# A helical minibinder against a UV DNA damage endonuclease

The starting design is a 63-residue helical minibinder, and its target is the UV DNA damage endonuclease of Bacillus velezensis.

Target sequence: MLFRFGFVANAMCLWDASPAKTLTYARYTKLSRSERKDALLSVTKANLTNTLRTIHYVVGHGIPLYRFSSSIVPLATHPDVLWDFVTPFRQEFCEIGGLVRKYDLRTSFHPNQFTLFTSPKQEITANAVKDMAYHYDMLDAMGIANRSVINIHVGGAYGDKQSALGRFRVNLKELPDVIKQRMTLENDDKTYTSEETLSVCEQEGIPFVFDYHHFYANPTDDADLDDILPRMIKTWQRIGLKPKVHLSSPKSESAIRSHADYVDANFILPVLERFRQWDTDIDFMIEAKEKDRALLRLVEELSAIRGVKRLAGGVLKWKA

Starting binder sequence: DDDDDILRRLEAIAESDDDDDDSKLLAQAYELYLGYPSFSRLSSSQKVQWLKEDFPELWEDFQ

The two are predicted to dock like this:
């Protein structure tokens, strides 16, 4: 079976290539009206340029997965700004998408925790829809919406998980179908367990992104990988993409929820060995703080295991 | 008071390029919520309470 690996947003090996340069609302409001548009355009252009540099890097290293920065377009959903970021950058978006299609990269977005479909407040759920639309509009401008996903968490519990899950299901109906079809859902490290999240995914027909580190940090008495992982795999069948798992390691015993700089191969082996035993192809996103460096190091370390061959910078073949 | 200081701290983080991920996320949420009339009209204590309700995990780490 094949294991493929990706990383998030910023390539640590590239000099000055952050795709997530910021223009905060506080700084925006201090600019004159004439300077505001120029600042929005300048920051967005820099982030798209660095996204393109990073895409060339992942192609050159044979890394088949990449998660775009949600911060490419500053203030895209801020109600006092609301600007057209597609028209000025259609060429840049098309160029990025062209490379994604040409090299068959698997790409995604993961909006920040601001997509709160569990909120009892209408303004916040309306913002969740706008935030999903922002991410979808970038994928659409790139011409890759039919091959990419937008990953979120369930959200807050607001003192009652069952009521919050009920609101989640209702509020998802506010998403346009074309956007909802690209949504995936991930277990978090605190509020909703892997079991609770997986159950929602099964009920709503949403692919489940399993985060093993979150599973470890947010256990239940009855947690069982041999139950969760086969069910997770099934949630991906309708979308035509390989099942996706997020990998990181605890920073320390005292900071279990924090991500380490690198991935501890021994920490993740229980998950990898199950997929090996089942002869299942899986895509992995590396969420370590050293990003591409952590990815390349982990793939190198795993390639030393008997029966593992490195096929590319981010691709392993492991004999069952 | 303490709530005014908390919001002032989030404003400072929003103007900075160099802070931890959880503090940056809270500052981003605060700036976004200031765009909603129902939030922006609130007192400092009401704003802090709303942020705590929406982001309890980020708030725990921010403190």
């Amino acid at each position: 079976m094949l294991f493929r690996f990706g990383f998030v947003a910023n390539a640590m090996c590239l000099w000055d290539a952050s795709p997530a340069k910021t223009l905060t609302y506080a700084r925006y409001t201090k600019l004159s009206r004439s300077e505001r548009k120029d600042a929005l355009l300048s920051v967005t252009k820099a982030n798209l340029t660095n996204t393109l540099r990073t895409i060339h890097y992942v192609v050159g290293h044979g890394i088949p997965l990449y998660r775009f920065s949600s911060s490419i377009v500053p203030l895209a959903t801020h109600p006092d700004v609301l600007w057209d970021f597609v028209t000025p950058f259609r060429q840049e978006f098309c160029e990025i998408g062209g490379l994604v299609r040409k090299y068959d990269l698997r790409t995604s977005f993961h909006p920040n925790q601001f997509t709160l479909f569990t909120s009892p407040k209408q303004e916040i759920t309306a913002n969740a829809v706008k935030d999903m639309a922002y991410h979808y509009d970038m994928l659409d401008a790139m011409g890759i919406a039919n091959r990419s996903v937008i990953n979120i968490h369930v959200g807050g519990a607001y003192g009652d998980k069952q009521s919050a899950l009920g609101r989640f299901r209702v509020n998802l109906k506010e998403l346009p179908d074309v956007i909802k079809q690209r949504m995936t859902l991930e277990n978090d490290d605190k509020t909703y367990t892997s079991e609770e999240t997986l159950s929602v995914c099964e009920q709503e027909g949403i692919p489940f992104v399993f985060d093993y580190h979150h599973f470890y940090a947010n256990p239940t008495d009855d947690a069982d990988l041999d139950d969760i992982l086969p069910r997770m795999i099934k949630t991906w069948q309708r979308i035509g993409l390989k099942p996706k798992v997020h990998l990181s390691s605890p920073k320390s015993e005292s900071a279990i929820r924090s991500h380490a700089d690198y991935v501890d191969a021994n920490f993740i082996l229980p998950v990898l060995e199950r997929f090996r035993q089942w002869d299942t192809d899986i895509d992995f996103m590396i969420e370590a703080k050293e990003k591409d460096r952590a990815l390349l190091r982990l793939v190198e370390e795993l390639s030393a295991i008997r029966g593992v061959k490195r096929l590319a910078g981010g691709v392993l073949k492991w004999k069952a | 008071d303490d709530d005014d200081d908390i919001l002032r701290r989030l404003e400072a983080i929003a103007e900075s390029d160099d802070d931890d991920d959880d503090s940056k996320l809270l500052a981003q949420a605060y700036e976004l919520y200031l765009g909603y009339p129902s939030f922006s009209r609130l007192s400092s204590s009401q704003k802090v309470q709303w942020l705590k309700e929406d982001f309890p995990e980020l708030w725990e780490d921010f403190q």

Nothing here is measured: all structures and binding effects are computational predictions.

The binder's second helix lies across target Phe114, with binder Glu31 hydrogen-bonding to the backbone of target Tyr25 and Ala26. Binder Tyr36, Trp50 and Phe55 cover a patch that includes target Pro79, Leu116 and Ile124. At the edges, binder Glu15, Asp17, Glu53 and Glu60 form salt bridges. Each variant is made from the running best, initially this design, and compared with it.

## The acidic rim and aromatic contacts

From what the model says, p.Glu31Lys with p.Tyr36His likely diminishes binding greatly. No reliable pose emerges, so the new contacts are unknown. Lysine cannot accept hydrogen bonds from the target backbone as glutamate can, and histidine offers less surface than tyrosine to target Pro79, Glu123, Ile124 and Asn127. Either could be responsible.

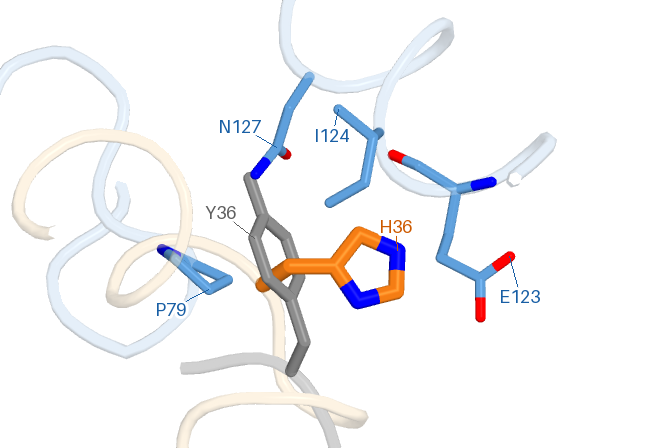
The p.Tyr36His replacement beside target Pro79, Glu123, Ile124 and Asn127, with the old side chain gray, the new one orange and target residues blue. In every panel, a dashed line is a polar contact in that particular model; the description keeps to bonds found in a majority of the models.

After p.Glu15Lys and p.Phe55Gln, the predicted affinity is much lower. Again the model cannot place the binder with confidence. One replacement reverses a charge that pairs with target Lys30, and the other removes a ring from target Phe114 and Leu116. Both are plausible costs.

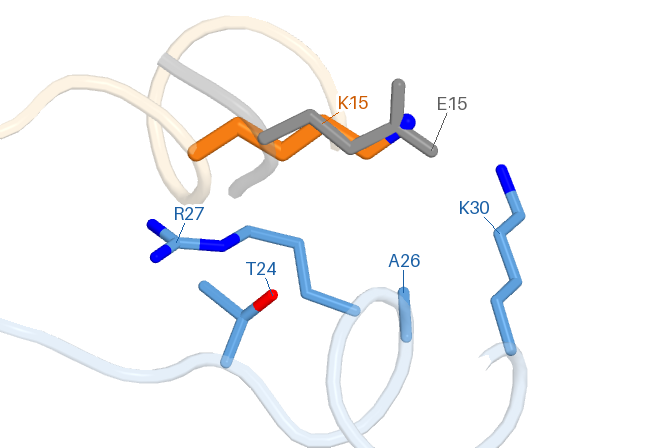
The p.Glu15Lys replacement with target Thr24, Ala26, Arg27 and Lys30.

What p.Pro37Ser and p.Glu57Lys do together is reduce predicted binding. Binder position 37 only grazes target Glu123 either way. Lys57 escapes the like charge of target Asp188 and forms a salt bridge with target Asp189, but gives up Glu57's packing on target Lys190 and hydrogen bond to target Thr191. The new charge pair apparently fails to offset those losses or the removal of proline's rigidity.

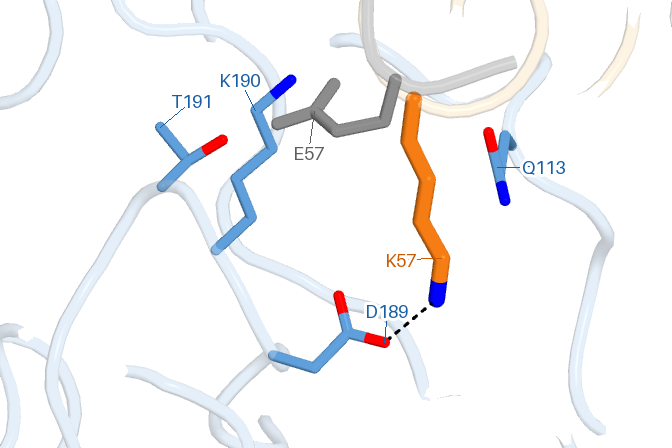
The p.Glu57Lys replacement with target Gln113, Asp189, Lys190 and Thr191.

## The first loop and the central helix

Predicted binding by the p.Asp19Glu, p.Gln28Phe variant surpasses that of the running best. Binder Asp19 has no lasting contact, whereas the longer Glu19 hydrogen-bonds to target Asn10 and Ser18. Phe28 packs on target Phe114 as glutamine does, but offers an aromatic face, and binder Leu32 gains packing there too. Reach and nonpolar contact may both help, despite lost salt bridges to target Arg27 and Lys30. Both replacements are carried forward.

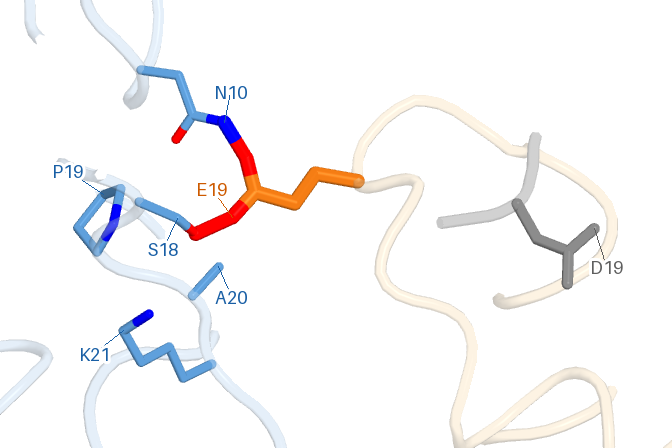
The p.Asp19Glu replacement, with the old binder laid onto the new pose, near target Asn10, Ser18, Pro19, Ala20 and Lys21.

From what the model says, p.Glu31Gln likely diminishes binding. The amide keeps the hydrogen bond to the backbone of target Ala26, but loses the one to target Tyr25, along with packing on target Thr24 and Tyr25. A carboxylate may suit these backbone groups better in this pose. Glu31 stays.

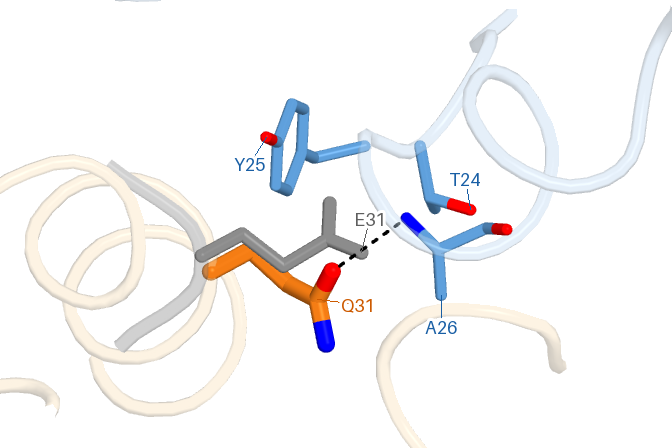
The p.Glu31Gln replacement with target Thr24, Tyr25 and Ala26.

## Across the target's hydrophobic patch and its borders

After p.Ser38Lys and p.Phe55Val, the computed affinity is far lower. Lys38 loses serine's hydrogen bond to target Glu123 and forms no stable salt bridge in its place. Binder Phe55 spans target Phe114, Leu116 and Ile124, while valine only brushes Leu116. An underfilled patch is a likely cost, though the two effects are not separated.

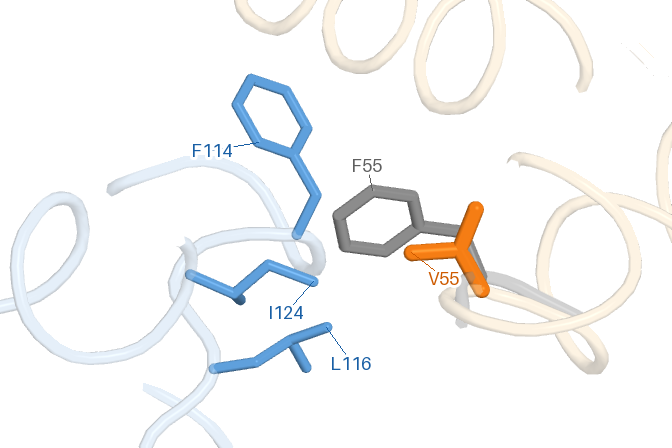
The p.Phe55Val replacement with target Phe114, Leu116 and Ile124.

What p.Glu19Gln and p.Asp61Pro do is sharply reduce predicted binding. Gln19 keeps neither of glutamate's hydrogen bonds to target Asn10 and Ser18. Binder Asp61 scarcely meets target Lys190, so little direct contact is lost there, but proline could disturb the last helix.

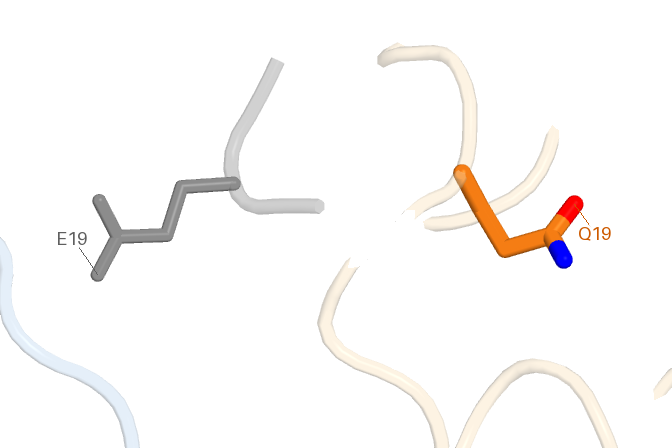
The p.Glu19Gln replacement, with the old binder laid onto the new pose and no target residue close enough to be drawn.

Modelled binding by the p.Glu15Asp, p.Leu32Tyr variant trails that of the running best by a wide margin. The shorter Asp15 forms a salt bridge with target Arg27 but loses target Thr24. Tyr32 still packs on target Phe114 and Asn127 and adds hydrogen bonds to target Thr77 and the Asn127 backbone, yet loses leucine's packing on target His78. Binder Glu31 also lets go of target Ala26, so the larger ring may be displacing its neighbours.

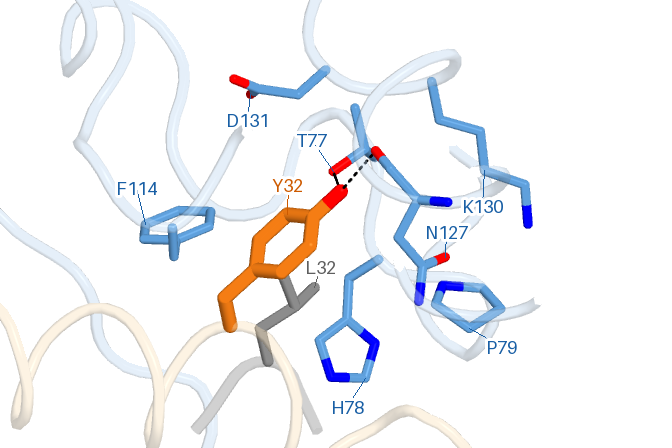
The p.Leu32Tyr replacement with target Thr77, His78, Pro79, Phe114, Asn127, Lys130 and Asp131.

From what the model says, p.Tyr36Trp with p.Glu53Trp likely weakens binding considerably. Trp36 trades packing on target Pro79 for packing and a hydrogen bond at target Asn127. Trp53 packs on target Tyr158, which glutamate hardly reaches. Meanwhile binder Leu32 and Tyr33 lose target Asn127, suggesting that the added bulk disrupts existing contacts.

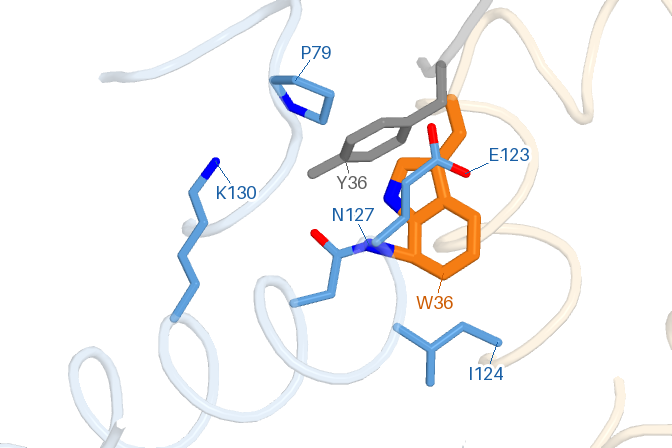
The p.Tyr36Trp replacement with target Pro79, Glu123, Ile124, Asn127 and Lys130.

After p.Asp54Asn, the predicted affinity is higher. Asn54 keeps aspartate's packing on target Lys121 and Ile124 and its main-chain hydrogen bond to target Tyr158, while losing the salt bridge to Lys121. The contacts do not readily explain the gain, though a neutral amide may be cheaper to bury beside Ile124. This variant becomes the running best.

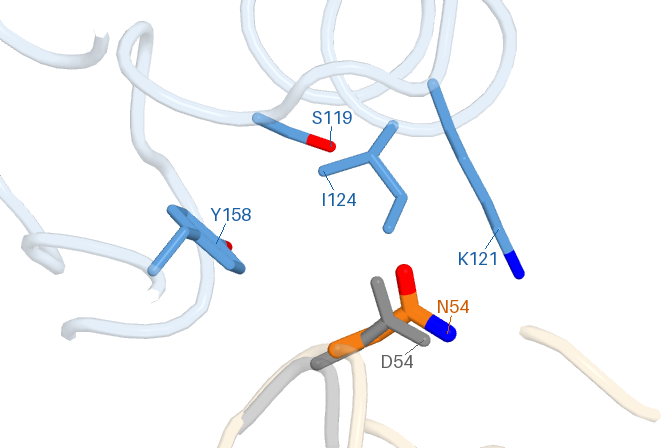
The p.Asp54Asn replacement with target Ser119, Lys121, Ile124 and Tyr158.

## Around target Thr24 and Asn112

What p.Glu15Ile and p.Glu31Arg do is cut predicted binding substantially. Ile15 abandons target Thr24 and Arg27, and Arg31 retains none of glutamate's contacts with target Thr24, Tyr25, Ala26 and His78. Like lysine, arginine is a hydrogen-bond donor where the target appears to need an acceptor, although Ile15 may share the cost.

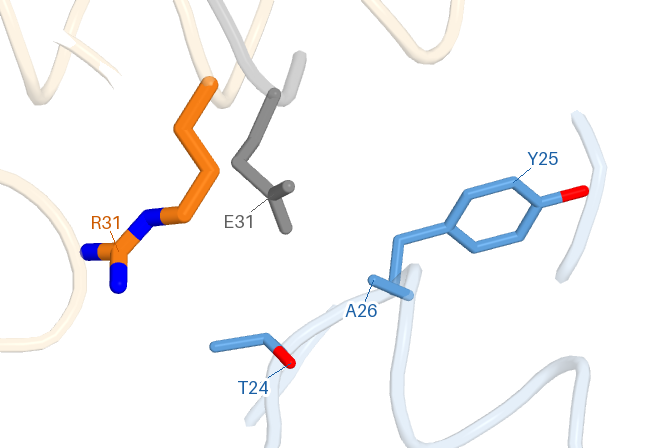
The p.Glu31Arg replacement with target Thr24, Tyr25 and Ala26.

Computed binding by the p.Ser16Thr, p.Leu25Ser variant surpasses that of the running best. Thr16 just reaches target Thr22, where serine has no regular contact. Binder Ser25 turns leucine's packing on target Asn112 into a hydrogen bond, plausibly a better match for an amide. Binder Glu19 also shifts from target Ser18 to Ser69, and binder Glu15 gains a main-chain hydrogen bond to target Thr22. Neither replacement is tested alone, and both are carried forward.

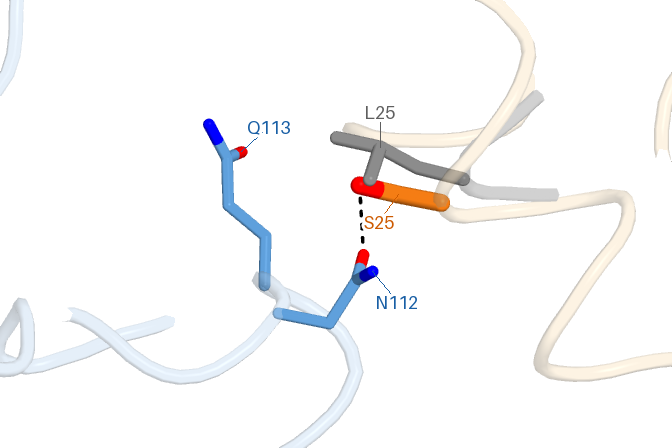
The p.Leu25Ser replacement with target Asn112 and Gln113.

## Target Leu116, Ala26 and Glu123

From what the model says, p.Phe55Ile likely diminishes binding. Isoleucine holds on to target Phe114 but loses target Leu116 and Ile124. Since this replacement comes alone, it suggests that the ring's breadth matters beyond simple hydrophobicity, consistent with the glutamine and valine variants. Phe55 stays.

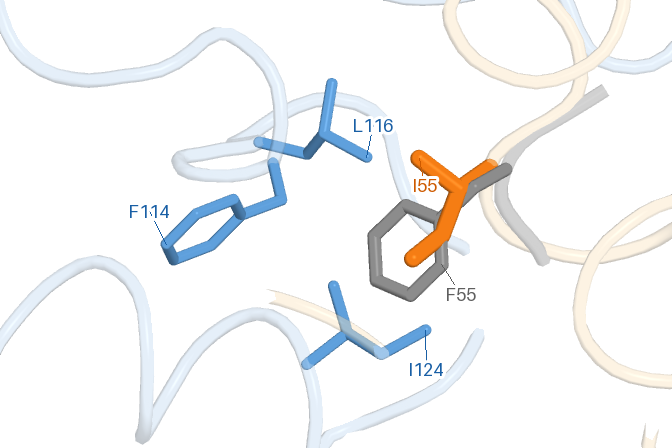
The p.Phe55Ile replacement with target Phe114, Leu116 and Ile124.

After p.Glu31Gln and p.Ser38Glu, the predicted affinity is about the same. This time Gln31 keeps the hydrogen bonds to the backbone of both target Tyr25 and Ala26, so its effect may depend on the surrounding design. Glu38 exchanges a hydrogen bond to target Glu123 for a like-charge approach. New contacts from binder Glu15 to target Arg27, binder Phe28 to target Asn112 and binder Leu32 to target His78 may compensate. The running best is unchanged.

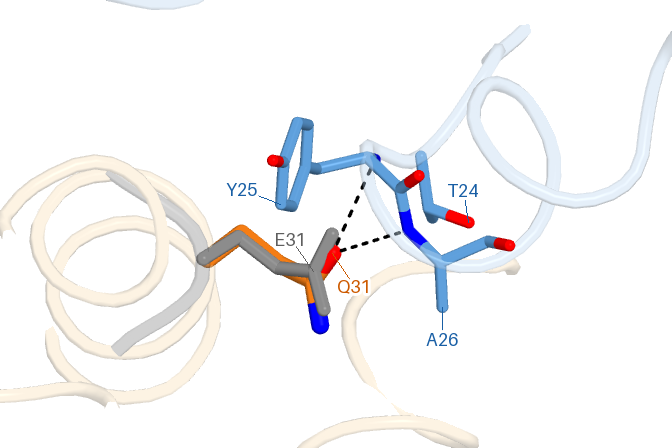
The p.Glu31Gln replacement with target Thr24, Tyr25 and Ala26.

## What this target wants from a binder

The best design overall carries p.Ser16Thr, p.Asp19Glu, p.Leu25Ser, p.Gln28Phe and p.Asp54Asn. It has a confidently modelled interface and is predicted to bind far better than the starting design.

Final binder sequence: DDDDDILRRLEAIAETDDEDDDSKSLAFAYELYLGYPSFSRLSSSQKVQWLKENFPELWEDFQ

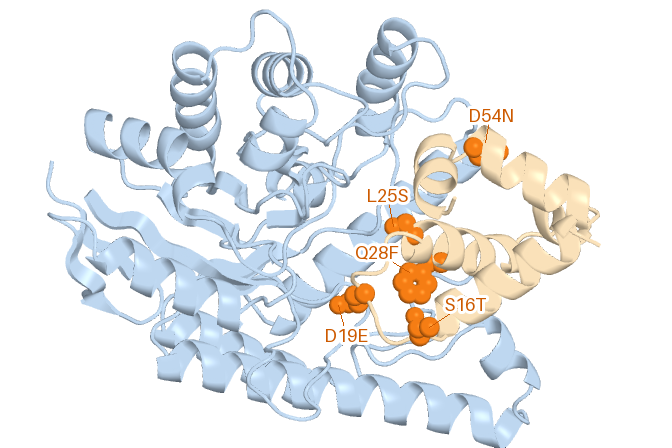
The final complex, with the target pale blue, the binder pale orange and side chains that differ from the start as orange spheres.

The predictions favor a nonpolar core over target Phe114, Leu116 and Ile124. Binder Phe55 spans all three and has the most direct support. Binder Phe28, Ala29, Leu32 and Leu58 surround target Phe114, while binder Tyr33 and Tyr36 meet target Glu123 and Asn127.

Around that core, they favor a hydrogen-bond acceptor at binder position 31, preferably glutamate, and neutral asparagine at 54. With less certainty, because the evidence comes from paired replacements, they favor glutamate at binder 19 reaching target Ser69 and Ser71, a small hydroxyl at 25 for target Asn112, and glutamates at 15 and 57 beside target Arg27 and Lys190.

The predictions argue against shrinking binder Phe55. Paired variants also caution against positive charge at binder 15, 31 or 57, larger rings at 32, 36 or 53, and proline in the last helix. A new salt bridge is no guarantee of better predicted binding, especially when existing packing and hydrogen bonds are lost with it.